# Editing a minibinder against a Por secretion system C-terminal sorting domain-containing protein

The target is a Por secretion system C-terminal sorting domain-containing protein from Prolixibacteraceae.

Target sequence: MMYEAPFKSVLIVSPNPTSGETTVSIEPEVTKDEFLKSTSTETTLDENTEWDIEVYDNMQSLKLKKQKLKGKSTRIGTQSWKEGVYMVRVKYNGEILTGKLIVK

Starting binder sequence: SPSLAEKALNIMEKNGFPKFSFRMFARILWELTGDDEKVYESLRKVNPFAAKSFMRKKDSIKSDVNLKEEVKKIVKVVRKYL

Structure prediction before any mutation:
């Protein structure tokens, strides 16, 4: 059996709902022991790991695409978007993370 | 005696929620208390860095609808065993 440390990330979208700008972030999951020993709550994402984001409207039409992002977050402006529910899709480290974005 | 945060962590570990993000956990504590100061003090007793981070990020933690839905089941379980 091959040893592998578990790794999973969570997609965070805030503010959500938004009436303008929102931030999409990637945050690692931790165990109790890791949390108790941590000296930071910030993600430990590799600064050089690239990630992509797409946002789709309720008709599954692409509203926004950013590629080769670095760092833990990106900002999304929704001022010109119709009110509604959007699907955020993030490709990070070989995984697909999804979440809702509600524009008001 | 253990803080609310320590109790919640133990309950989560024993009841099928062994992993969590900081923002998930902070939101769970806020759902349990409804009180920013209680969340802060509870966190400070287990991780002072997390307590400071909560105060910086509390508005964003409280304003995320996905986060609210993600923690709903966990909050019910934690309340059951407190």
């Amino acid at each position: 059996m091959m040893y592998e440390a578990p790794f999973k990330s969570v997609l965070i979208v805030s503010p959500n709902p938004t009436s303008g700008e929102t931030t999409v972030s990637i945050e690692p999951e931790v165990t109790k022991d890791e949390f108790l020993k941590s000296t930071s709550t910030e993600t430990t994402l590799d600064e050089n790991t690239e990630w992509d984001i797409e946002v789709y409207d309720n008709m599954q039409s692409l509203k926004l695409k950013k590629q080769k992002l670095k760092g833990k977050s990106t900002r999304i402006g929704t001022q010109s978007w119709k009110e509604g529910v959007y699907m955020v899709r993030v490709k990070y480290n070989g995984e697909i993370l999804t979440g809702k974005l509600i524009v008001k | 005696s253990p803080s609310l945060a320590e109790k919640a962590l133990n309950i989560m570990e024993k009841n099928g929620f062994p992993k969590f993000s900081f923002r998930m956990f902070a939101r769970i504590l806020w759902e349990l208390t409804g009180d920013d100061e209680k969340v802060y003090e509870s966190l400070r007793k287990v991780n002072p860095f997390a307590a400071k981070s909560f105060m910086r990020k509390k508005d964003s933690i409280k304003s995320d609808v996905n986060l609210k839905e993600e923690v709903k089941k966990i909050v019910k379980v934690v309340r059951k065993y407190l």

All structures and binding outcomes here are computed predictions, not measurements.

## Lys19Leu and Ser63Gly

Bottom line on Lys19Leu with Ser63Gly: far poorer predicted binding than the baseline (the best binder so far), which stands. The binder's Lys19 lies along the target's Glu29–Thr31 loop, while Ser63 hydrogen-bonds to target Ser14 and pairs backbones with Asn16. The mutant cannot be placed reliably. Losing either the positive charge near Glu29 or the serine hydroxyl could be responsible.

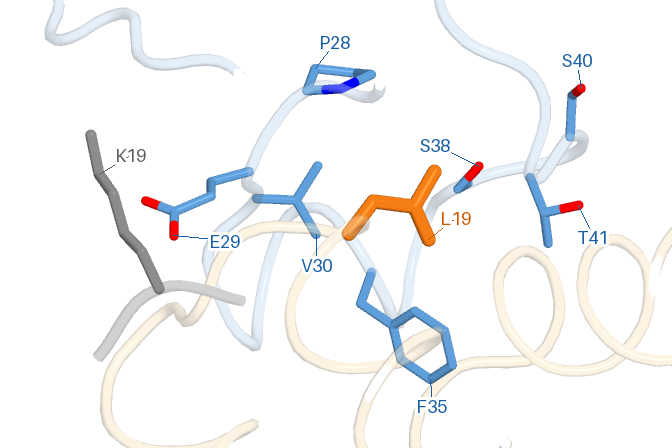
Lys19Leu overlaid on the earlier pose near target Glu29 and Val30, with the old side chain gray, the new one orange and target residues blue. These views use one predicted model apiece and draw its polar contacts as dashes; the text goes by what most predictions agree on, which may be fewer bonds.

## Phe49Lys and Lys68Ser

Introduce Phe49Lys and Lys68Ser and what you get is an improvement in predicted binding; both carry forward. The binder's Phe49, in helix 4, rests on target Thr39, whereas neither new residue makes a lasting contact. Binder Leu43 gains packing on target Phe35, but hydrogen bonds to target Ser38 and Thr41 disappear. The contacts do not clearly explain the gain.

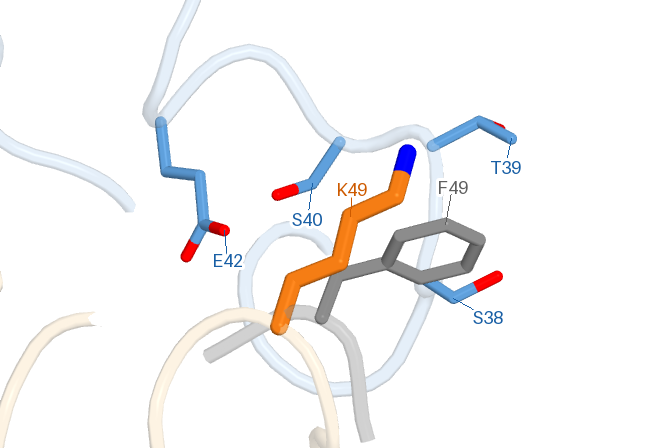
Phe49Lys near target Ser38, Thr39 and Ser40.

## Phe20Tyr

The predicted binding outcome for Phe20Tyr, against the baseline, is a loss, and phenylalanine stays. This binder loop residue packs against target Val30, Thr31, Lys32 and Phe35. Tyrosine keeps most of that but trades packing on Lys32 for a hydrogen bond to its backbone. The site probably suits a nonpolar ring, since a hydroxyl must give up water to enter.

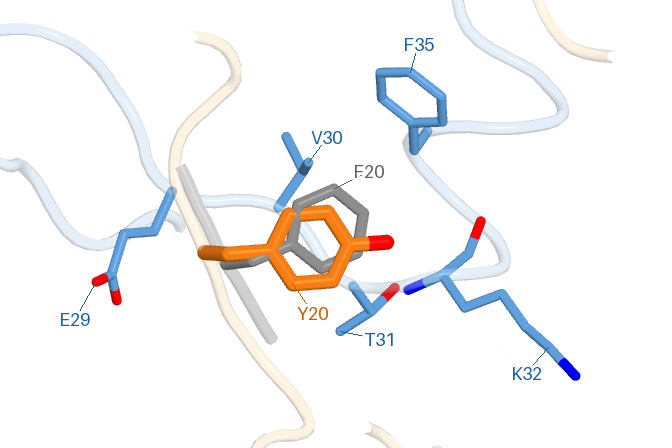
Phe20Tyr beside target Val30, Thr31, Lys32 and Phe35.

## Ser53Asp and Glu70Met

Ser53Asp with Glu70Met is evaluated for binding, and the predicted call is favorable, making this mutant the baseline. Binder position 53 has no persistent contact before or after. In helix 5, Met70 reaches Val10 on a target strand, which Glu70 does not, and a flexible nonpolar chain plausibly suits valine better than a carboxylate. Binder Arg23 also gains a salt bridge to target Glu27, and binder Ser63 bonds to Ser14 and Asn16. Neither edit can be credited alone.

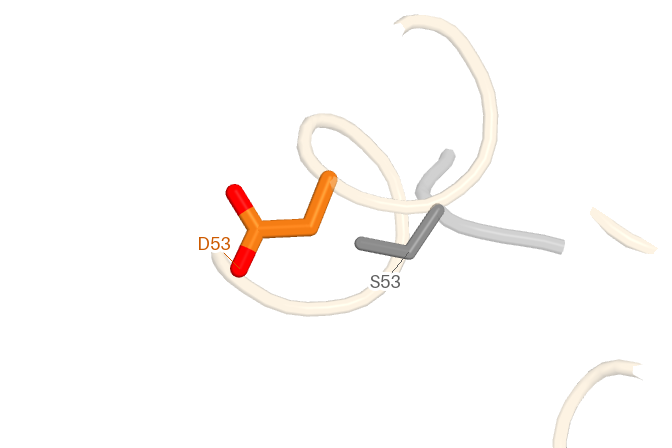
Ser53Asp, with no target residue close enough to draw.

## Ala26Tyr

In terms of predicted binding, Ala26Tyr is an improvement over the baseline and is kept. Alanine in binder helix 2 makes no regular contact, and tyrosine only grazes target Thr41. The benefit may be indirect, through settling of the helix: binder Phe22 now packs on target Val30 and Phe35, and binder Met24 on Val10.

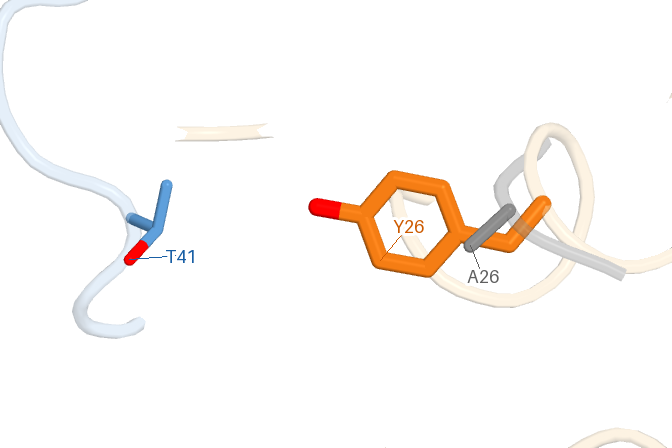
Ala26Tyr near target Thr41.

## Tyr26Trp

The Tyr26Trp mutant is built from the baseline. It is predicted to be much the weaker binder, so tyrosine remains. Tryptophan presses more fully on target Thr41, but binder Lys49 loses a hydrogen bond to the target's Thr39 backbone, and binder Ser63 releases Ser14 and Asn16. The position seems to have room for one ring, while a fused pair may shift the binder.

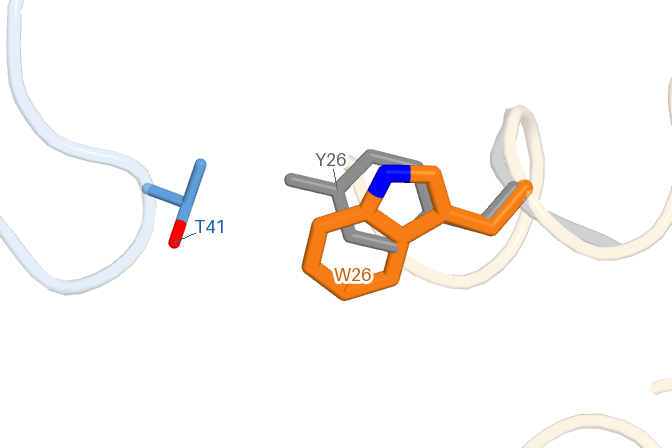
Tyr26Trp near target Thr41.

## Leu43Ser and Ser63His

Bottom line on Leu43Ser with Ser63His: poorer predicted binding, and neither is kept. Serine gives up the light touch of binder Leu43 on target Phe35. His63 retains the backbone pairing with target Asn16 but loses the bond to Ser14 and packing on Pro15. Binder Leu9 and Val46 also leave target Leu36, despite new contacts on Phe35 and Thr41. A small hydroxyl may fit position 63 best, though neither replacement there is tested alone.

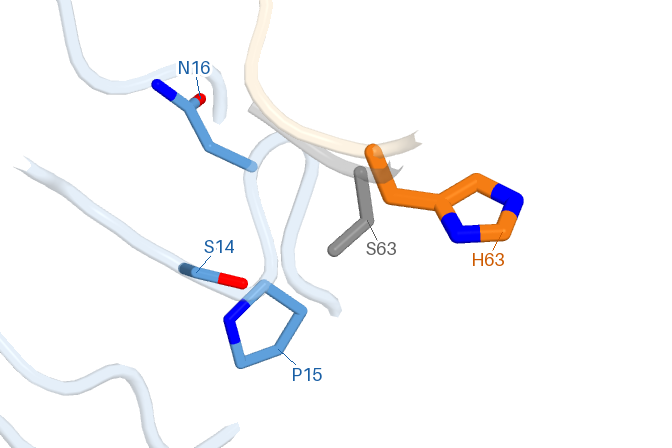
Ser63His beside target Ser14, Pro15 and Asn16.

## Asp64Gly and Glu69Gln

Introduce Asp64Gly and Glu69Gln and predicted binding declines, leaving the baseline unchanged. The binder's loop residue Asp64 hydrogen-bonds to target Asn16 and the Val13 backbone; glycine merely brushes them. Gln69 loses the faint contact of Glu69 with target Lys100, and binder Asn66 lets go of that lysine's backbone. Added flexibility and lost charge may both loosen this region.

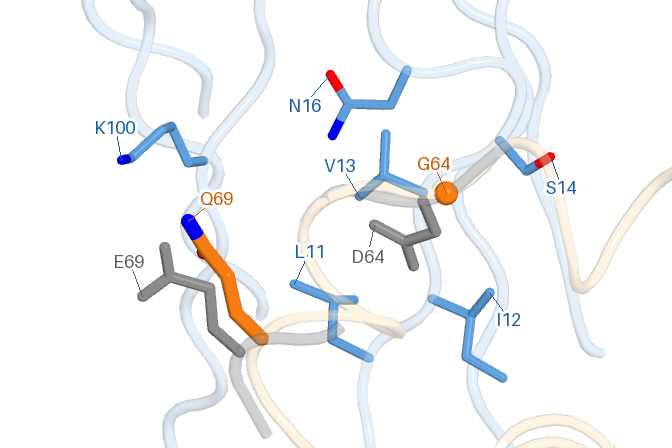
Asp64Gly and Glu69Gln near target Val13, Ser14, Asn16 and Lys100.

## Lys19Asn and Phe22Lys

The computed binding outcome for Lys19Asn with Phe22Lys is a large loss, and the baseline holds. The shorter Asn19 reaches target Glu29 but no longer Val30 or Thr31. Binder Phe22 packs on target Val30, Phe35 and Thr41; lysine keeps Phe35 and bonds to the Thr41 backbone but leaves Val30. Both edits thus uncover Val30, a likely cost.

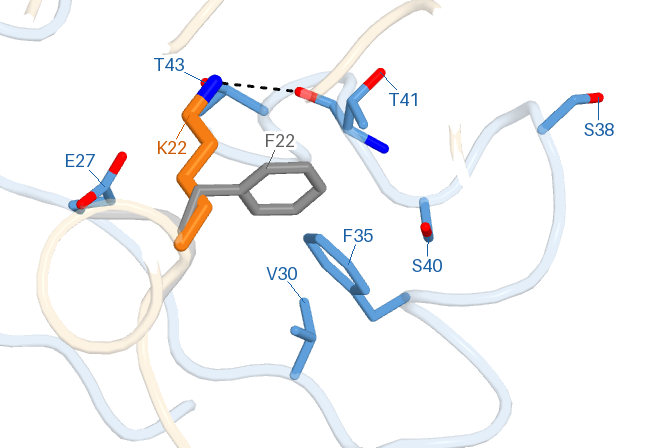
Phe22Lys among target Val30, Phe35 and Thr41.

## Pro18Tyr and Asp53Thr

Evaluated together, Pro18Tyr and Asp53Thr are predicted to be strongly unfavorable for binding, and both are dropped. Tyr18, like proline, only skims the target's Val30–Lys32 stretch. Asp53 rests on target Thr41 in this baseline, and threonine adds a hydrogen bond there and packing on Glu42. However, binder Arg23 loses its backbone bond with target Glu27, and binder Glu13 its packing on Lys32. Removing the rigid proline may unsettle the loop, but the edits cannot be separated.

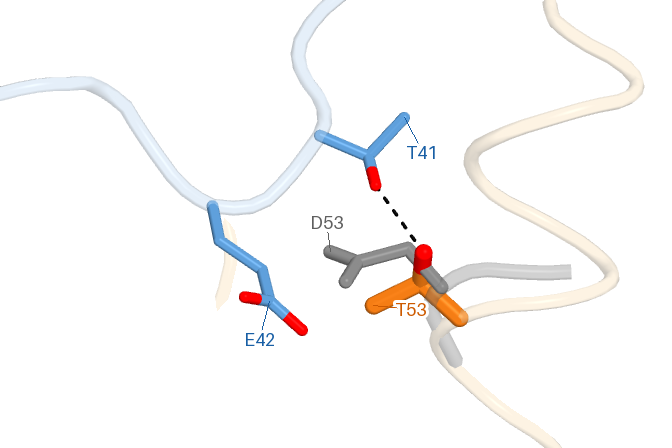
Asp53Thr beside target Thr41 and Glu42.

## Phe20Val

In terms of predicted binding, Phe20Val is a step backward from the baseline and is discarded. Valine preserves the backbone hydrogen bond with target Val30 but none of the ring's packing on Val30, Thr31, Lys32 and Phe35. Taken with the tyrosine result, this suggests that the site needs both reach and a nonpolar tip.

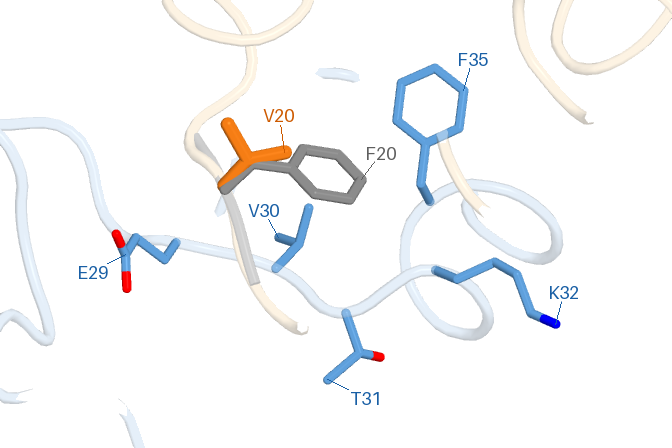
Phe20Val beside target Val30, Thr31, Lys32 and Phe35.

## Ile61Val and Ile74Pro

The mutant with Ile61Val and Ile74Pro is built from the baseline. It is the stronger binder in prediction, and both edits carry forward. Neither position, in binder helices 4 and 5, holds a contact before or after, and contacts elsewhere with target Val10, Ser14 and Thr39 are lost. The interface does not explain this gain, which is no general case for proline, a residue that usually disrupts helices.

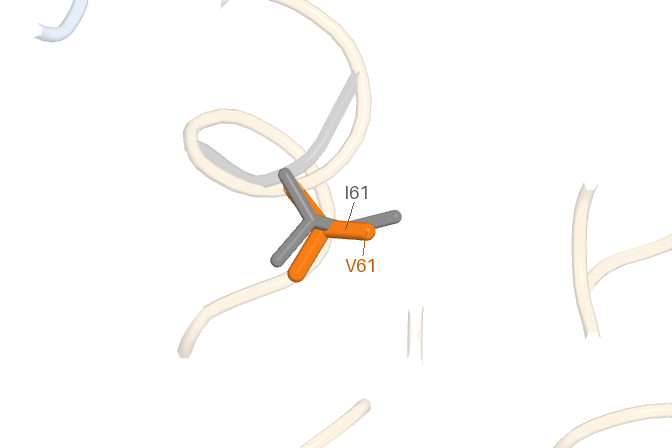
Ile61Val, with no target residue near enough to show.

## Ser21Leu

Bottom line on Ser21Leu: much poorer predicted binding, so serine stays. The binder's loop residue Ser21 tucks against target Val10 and Glu27 and hydrogen-bonds to the latter. Leucine, with no hydroxyl, lies against Ile12 and Glu29 instead. Binder Arg23, Asn66 and Leu67 lose packing on target Glu27, Gly99 and Ile12, respectively, suggesting that extra bulk here disturbs the wider fit.

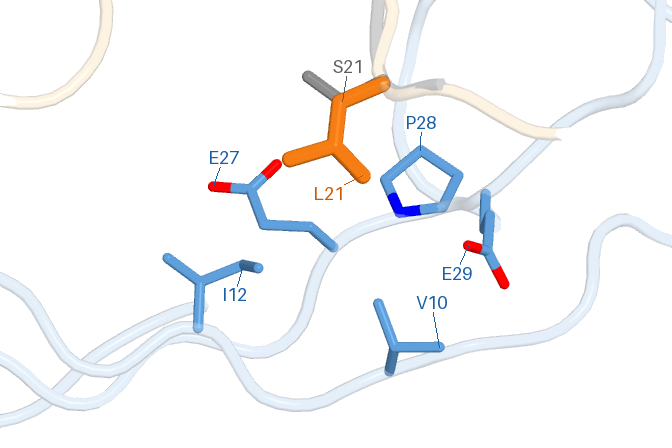
Ser21Leu near target Val10, Ile12, Glu27 and Glu29, with the old binder overlaid on the new pose.

## Lys49His and Asp53Leu

Introduce Lys49His and Asp53Leu and what you get is a steep decline in predicted binding; neither is adopted. In the baseline, binder Lys49 leans on target Thr39, and Asp53 packs against and hydrogen-bonds to Thr41. The mutant has no dependable bound structure. Leucine cannot make that side-chain bond, but the earlier Thr53 mutant makes one and still fares poorly, so the bond is unlikely to be the whole story.

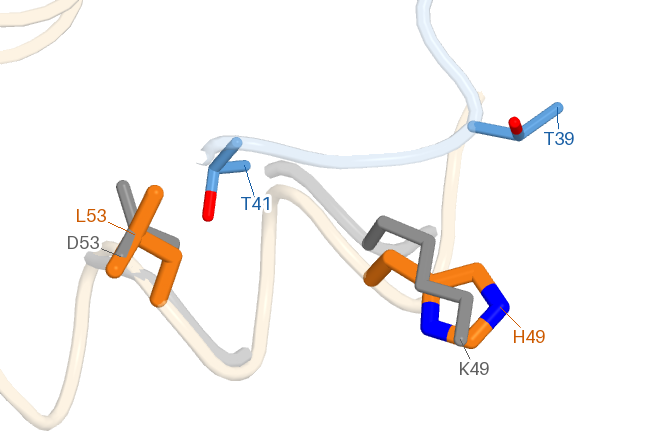
Lys49His and Asp53Leu overlaid on the earlier pose beside target Thr39 and Thr41.

## Lys57His and Asn66Gln

The predicted binding outcome for Lys57His with Asn66Gln is a heavy loss, and the baseline is retained. Binder Lys57 only brushes target Glu27 and Thr41, while Asn66 packs on Gly99 and Lys100 and bonds to the Lys100 backbone. The mutant's placement is uncertain. Glutamine's extra methylene might misalign the amide, although histidine could also be responsible.

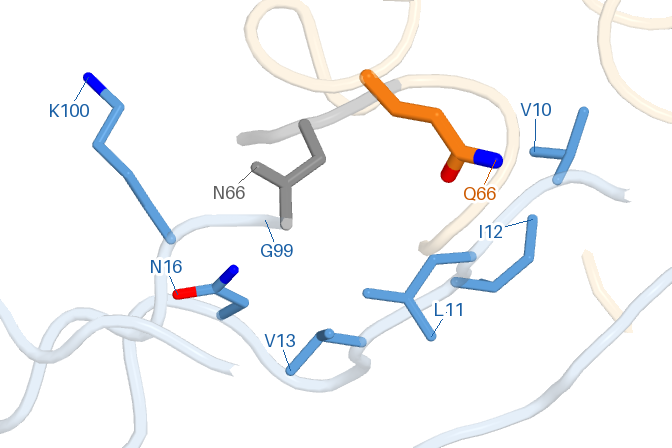
Asn66Gln overlaid on the earlier pose near target Gly99 and Lys100.

## Leu9Trp and Ser21Lys

Leu9Trp with Ser21Lys is evaluated for binding, and the predicted call is strongly unfavorable, so both are set aside. In binder helix 1, Leu9 fits against target Lys32, Phe35 and Leu36, while Ser21 bonds to Glu27. No trustworthy arrangement emerges for the mutant. Tryptophan may crowd the target helix, and lysine, like leucine before it, may be too large for position 21 despite the nearby glutamate.

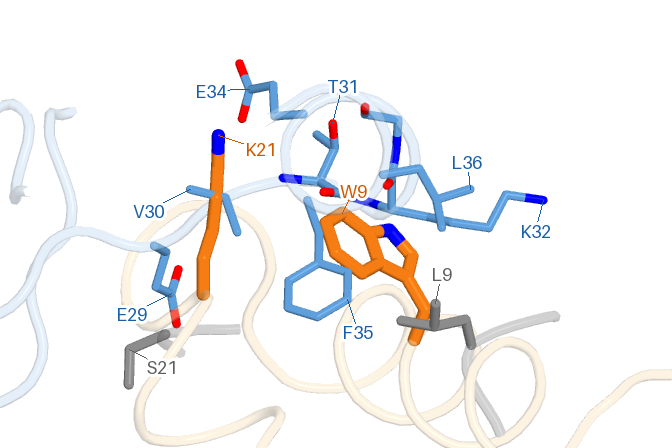
Leu9Trp and Ser21Lys overlaid on the earlier pose near target Glu29, Lys32, Phe35 and Leu36.

## The final design

The best design carries Ala26Tyr, Phe49Lys, Ser53Asp, Ile61Val, Lys68Ser, Glu70Met and Ile74Pro. It is predicted to bind far better than the start, with a confidently modelled interface.

Final binder sequence: SPSLAEKALNIMEKNGFPKFSFRMFYRILWELTGDDEKVYESLRKVNPKAAKDFMRKKDSVKSDVNLSEMVKKPVKVVRKYL

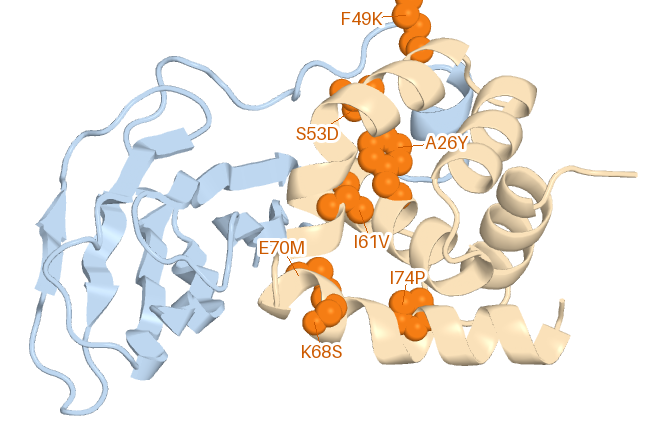
The final complex, with the target pale blue, the binder pale orange and side chains that differ from the start as orange spheres.

## What this target wants

The predictions favor nonpolar cover for target Val30, Phe35 and Leu36, supplied by binder Leu9, Phe20 and Phe22, with Glu13 pairing with target Lys32. Phenylalanine outperforms both tyrosine and valine at binder position 20, and tyrosine outperforms alanine and tryptophan at 26.

Around target Glu27, they favor a small hydroxyl at binder position 21, accompanied by the salt bridge from Arg23. Binder Ser63, Asp64 and Asn66 provide short polar side chains for the target's Val13–Asn16 stretch and Lys100. Lys19 spans the target's Glu29–Thr31 loop, Lys49 and Asp53 meet target Thr39 and Thr41, and Met70 covers target Val10. These last seven positions are changed only in paired edits, so their individual preferences are tentative.

The predictions argue against bulk at binder position 21, a fused ring at 26, and shrinking or hydroxylating the ring at 20. They favor preserving the existing packing and hydrogen bonds while editing around them, since a new local contact can come at the expense of the fit elsewhere.